# Minibinder substitutions against the chaperone modulatory protein CbpM

Target, CbpM from Burkholderiales: MAFSNPPSSVRRHFTVEAELLDRDALDIESLAHTCSVSAEWVVERVESGLLGAESEGGGRAAWRFTSTQVVRARRIARLERDMDANPELAALVSDLVEEVQALRRQLHGS

Starting binder, 90 residues: MLSDEEIEEIVKKKLKKYMGGVKNFDNIVAYMSEIVKELNKLPPEGTEKLKKQLERLKEKKEKAKSPRYKQLLEVEIEIIEALLEYVEKS

Folding the sequences together gives this model.
Amino acid sequence: MAFSNPPSSVRRHFTVEAELLDRDALDIESLAHTCSVSAEWVVERVESGLLGAESEGGGRAAWRFTSTQVVRARRIARLERDMDANPELAALVSDLVEEVQALRRQLHGS
Amino acid sequence: MLSDEEIEEIVKKKLKKYMGGVKNFDNIVAYMSEIVKELNKLPPEGTEKLKKQLERLKEKKEKAKSPRYKQLLEVEIEIIEALLEYVEKS
């Protein structure tokens, strides 16, 4: 609970790690549903390194996807569907979007 | 500052080198070009942060497992390098 936003936060100290929120993260099936793809679509892209997943070491069933990873997965799925992009090209476009967004946050956050 | 047309040509040229023949090539070039235009608008402090992101991309490329994805990361790196080269000459 090192970081916090806690002024209020001593909110149970929330368990900085626990609160980040494994409980809000999606599993494979929920991510697949959100992206309108199969679970196998998700597995293939995590295994090829195009999507990230959080893992507790229990194999595919233990994968969890943070909101950032969900947004990326949705973008990749849309690019594949709407533009017939192959997965690697969709990942490239998503990388570029993420770089721009990260830089904008760094500049505006300052 | 690069013009919108110059950005589109850079993106098209770099992507065509690798992905010529991709079915939706022009649509993908247009989408990527809009994103690159955002990078073209960065103030000087953003340029330094972009240089650091470029180093992270190079590390990502070295670690990537898929040869096709490695090649595409090289395209992204080349686009960003072209943008930075122009800024440094200005």

The site was a mostly helical face of CbpM, with hydrophobic residues such as M83, L89, L92, L96 and V100 bordered by the acidic E88, D95 and E99. The starting binder approached it mainly through helices 2, 3 and 4.

All structures and binding effects here were computed, and no binder was made or tested. Each mutant was built from, and compared with, the template, meaning the best design up to that point.

## 1. L72A

Computed binding went up with L72A, which became the template. In binder helix 4, leucine had touched target E88, L89 and L92; alanine kept E88 and L92. The smaller side chain may have let the helix sit more comfortably against the target.

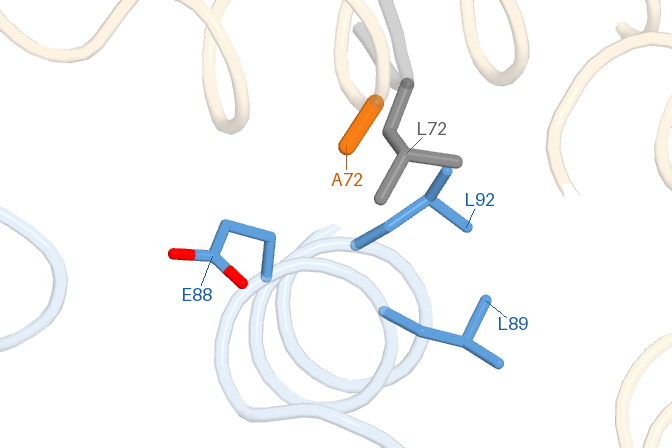
L72A beside target E88, L89 and L92, with the old side chain gray, the new one orange and target residues blue. The close-ups each come from a single predicted structure, whose polar contacts are dashed; only those that persist from model to model count as bonds in the text.

## 2. I35L

I35L was expected to enhance affinity and was carried forward. Both side chains lay against target L96 and V97 from helix 2, while binder M32 gained contact with target L96. Moving the branch point away from the backbone plausibly improved the fit, and leucine also favors helices.

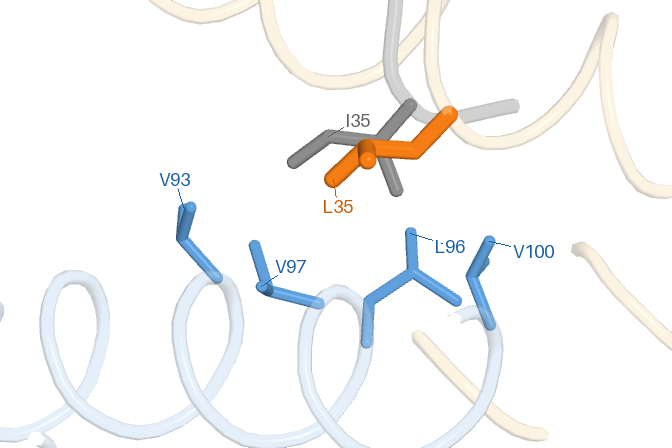
I35L with target V93, L96, V97 and V100.

## 3. E45D/G46A

The E45D/G46A mutant was predicted to bind worse and was dropped. In this binder loop, the shorter aspartate only grazed target L107, which glutamate had rested against, while alanine made firmer contact there than glycine. Binder L50 and Q53 lost target L103, suggesting that the loop change disturbed helix 3.

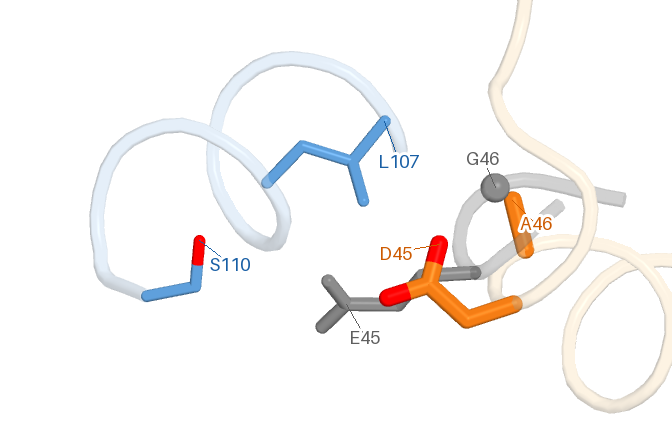
E45D/G46A near target L107 and S110.

## 4. R68M

R68M left computed binding about the same, so the template kept arginine. Methionine in helix 4 still leaned on target E88 but could not form the salt bridge. That charge pair apparently added little beyond what a long nonpolar side chain could supply.

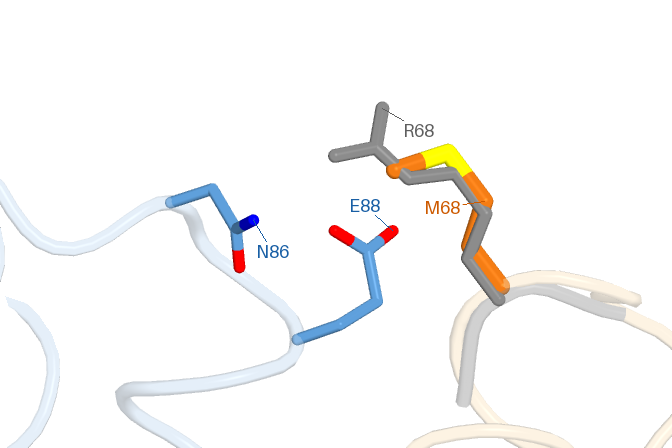
R68M beside target N86 and E88.

## 5. M32V/Q53I

M32V/Q53I was more likely to bind, by the model, and became the template. In helix 2, methionine had pressed against target L92, V93 and L96, which valine merely brushed. In helix 3, isoleucine kept glutamine's contact with target E99. Binder L15, V22 and Y31 gained target L92, A85 and V97, respectively. Less bulk at 32 may have let these neighbors close in, though neither substitution was tried alone.

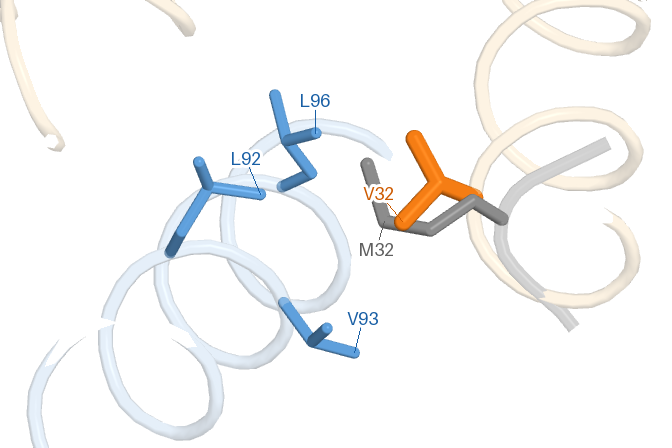
M32V facing target L92, V93 and L96.

## 6. L15Q/Y18I/R68Y

L15Q/Y18I/R68Y was far less likely to bind, by the model, and was discarded. It could not be placed reliably on the target. In the template, L15 and Y18 of helix 1 had covered target L92 and L89, and R68 had paired with target E88. Polar glutamine would suit that leucine patch poorly, but the three effects could not be separated.

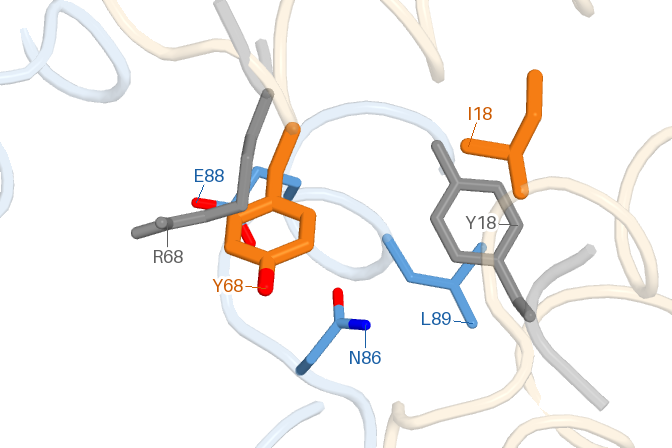
R68Y and Y18I near target N86, E88 and L89, with the mutant laid onto the earlier pose.

## 7. K49E

With K49E, predicted binding hardly moved, and the template stayed. Like lysine, glutamate in helix 3 touched target L103 and hydrogen-bonded to target Q106. Both partners are uncharged, and glutamine can donate or accept a hydrogen bond, which probably explains the tolerance.

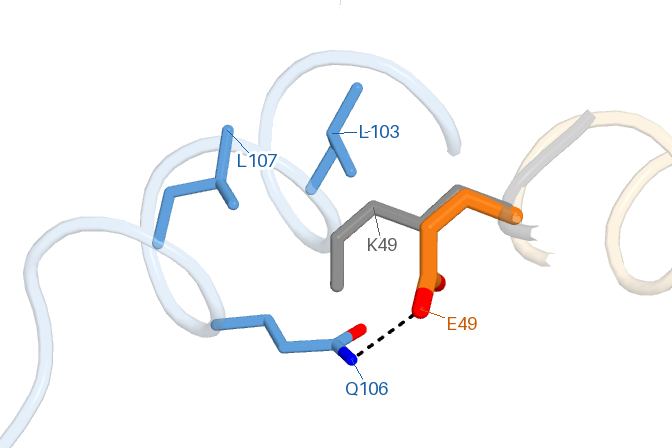
K49E with target L103, Q106 and L107.

## 8. N24R/K49E/S66N

N24R/K49E/S66N was predicted to bind better, and all three substitutions entered the template. Loop residue 24 stayed against target M83, but its hydrogen bond moved from the backbone of M83 to that of D82. In another loop, serine had simply touched target S48; asparagine added hydrogen bonds to the S48 backbone and to target E88. Position 49 kept its contacts. Since K49E alone had been neutral, the gain probably came from one or both loop changes.

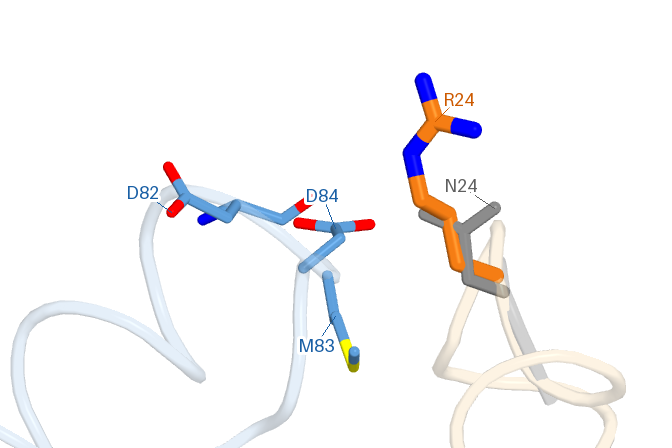
N24R beside target D82, M83 and D84.

## 9. V32L

Computed binding went down sharply with V32L, and valine was retained. Leucine reached target L92 and V93 more fully, but binder L15 lost target L92, I53 lost L103 and Y69 lost G49. The larger side chain may have propped the surfaces apart, consistent with the earlier gain when methionine was replaced.

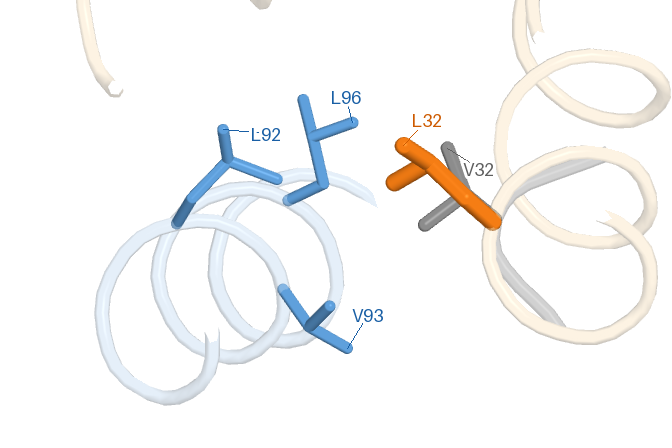
V32L facing target L92, V93 and L96.

## 10. L15I/R56Q/E76I

L15I/R56Q/E76I was expected to reduce affinity and was not kept. Position 15 still met target L92. In helix 3, glutamine traded arginine's salt bridge with target E99 for a hydrogen bond to Q106. In helix 4, E76 had lain against target L92 and the like-charged D95, whereas isoleucine met L96, E99 and V100. The whole pose shifted, and binder Y31 lost target L79 and V97, so the new contacts seemingly failed to repay the old.

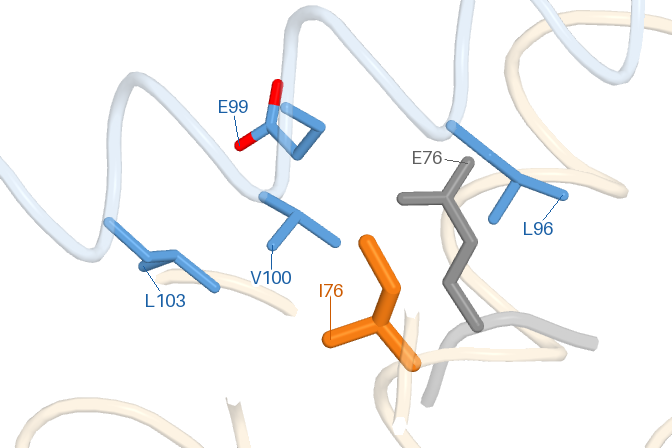
E76I with target L96, E99, V100 and L103, the old binder laid onto the new pose.

## 11. V22D/R56G

V22D/R56G was predicted to bind much worse and was set aside. Binder loop residue V22 had rested on target A85, and R56 had paired with target E99; neither replacement held a lasting contact. Aspartate is a poor partner for alanine, and glycine both removes the charge and tends to loosen a helix, so either could have contributed.

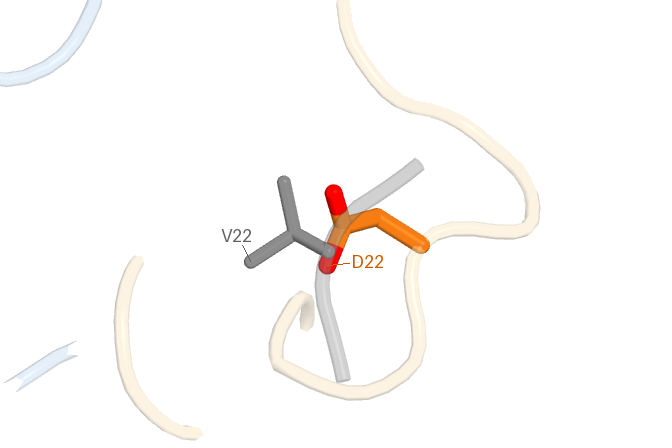
V22D, with the old binder laid onto the new pose and no target residue close enough to draw.

## 12. L15F

L15F was expected to reduce affinity greatly, so leucine stayed. The ring met target L89 instead of L92, while binder Y18 lost target L89 and R24 lost its packing with M83. Phenylalanine was probably too bulky for this spot and displaced its neighbors.

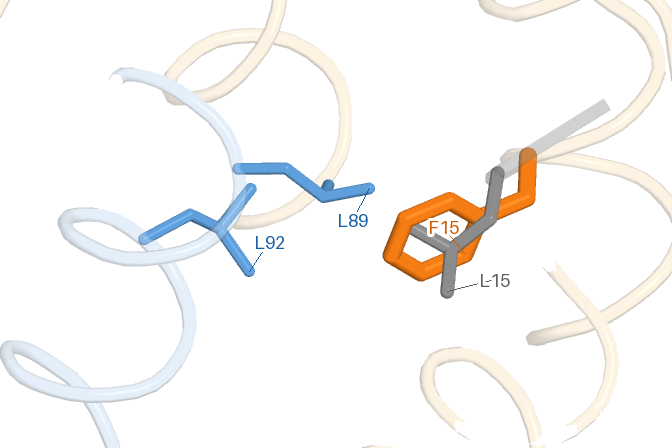
L15F beside target L89 and L92.

## 13. L35F/E76K

L35F/E76K was far less likely to bind, by the model, and was rejected. No dependable pose emerged. Binder L35 had fitted against target L96, V97 and V100, where a ring might crowd the interface. Lysine at 76 might have been expected to relieve repulsion from target D95, but any such benefit went unseen in this pairing.

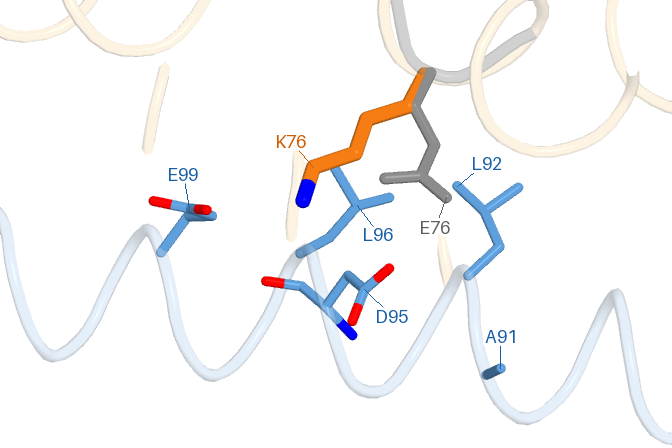
E76K near target A91, L92, D95, L96 and E99.

## 14. L15A/K23E

Computed binding fell with L15A/K23E, leaving the template unchanged. Alanine no longer held contact with target L92. In the binder loop, lysine had lain against target D84, and glutamate put a like charge beside it. Lost hydrophobic cover and added repulsion were both plausible causes.

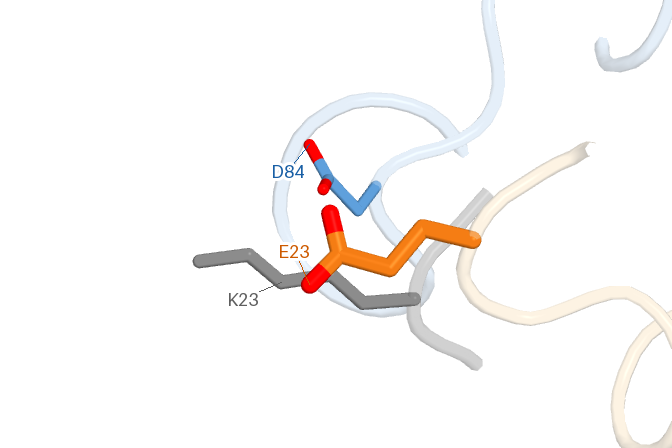
K23E next to target D84.

## 15. R24H/E76K

R24H/E76K was predicted to bind far worse and was not adopted. Its position on the target was too uncertain to read contacts from. The shorter histidine may have missed arginine's hydrogen bond to the backbone of target D82. Both mutants carrying E76K lacked a reliable pose, which cast suspicion on that lysine without isolating it.

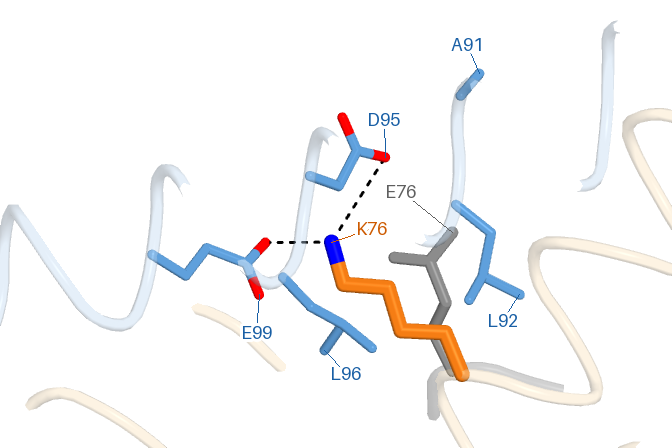
E76K with target A91, L92, D95, L96 and E99 around it.

## 16. R56Q

R56Q alone sent computed binding steeply down, and arginine was kept. The salt bridge with target E99 vanished, and glutamine found no stable partner. Binder E76 came near the like-charged E99, while L15 and Y31 lost target L92 and V97. Arginine likely anchored helix 3 and offset the local negative charge. The milder loss in mutant 10, which also removed the acid at 76, fitted this reading.

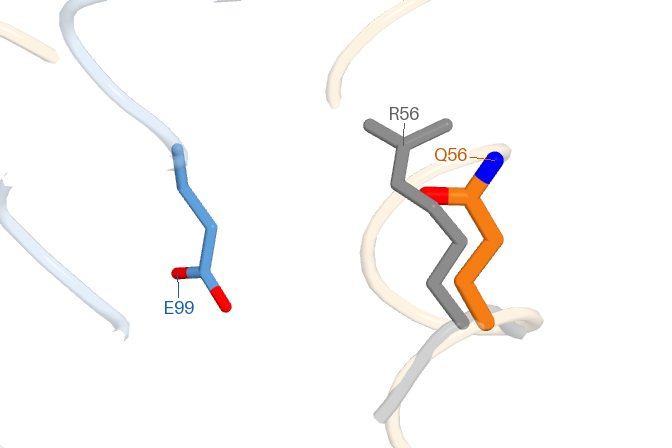
R56Q beside target E99.

## The best design and what CbpM favors

The best design was mutant 8, carrying N24R/M32V/I35L/K49E/Q53I/S66N/L72A. It was predicted to bind far better than the starting binder, with a confidently modelled interface.

Final binder: MLSDEEIEEIVKKKLKKYMGGVKRFDNIVAYVSELVKELNKLPPEGTEELKKILERLKEKKEKAKNPRYKQALEVEIEIIEALLEYVEKS

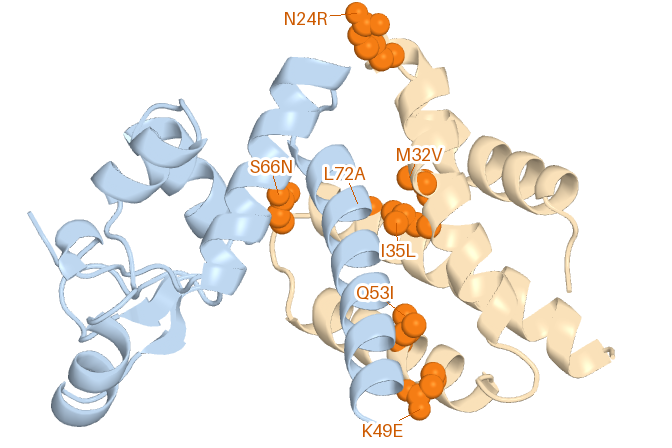
The final complex, with the target pale blue, the binder pale orange and side chains that differ from the start as orange spheres.

The predictions favored closely fitted hydrophobic cover along the target's L89 to L103 stretch. Binder L15 and L35 supplied leucines against target L92 and L96/V97/V100, supported by Y18, I28, Y31 and I53. Small side chains suited binder positions 32 and 72, where valine and alanine did better than leucine.

Around this core, the predictions favored arginine at binder position 56, paired with target E99. Binder R24 and N66, introduced together, provided hydrogen bonds to the target backbone at D82 and S48. Position 49 accepted either charge, and 68 tolerated methionine.

The clearest things to avoid were extra bulk at binder positions 15 and 32 and loss of the arginine at 56. Lysine at 76, phenylalanine at 35 and acids at 22 or 23 were also disfavored, though only in combination with other substitutions.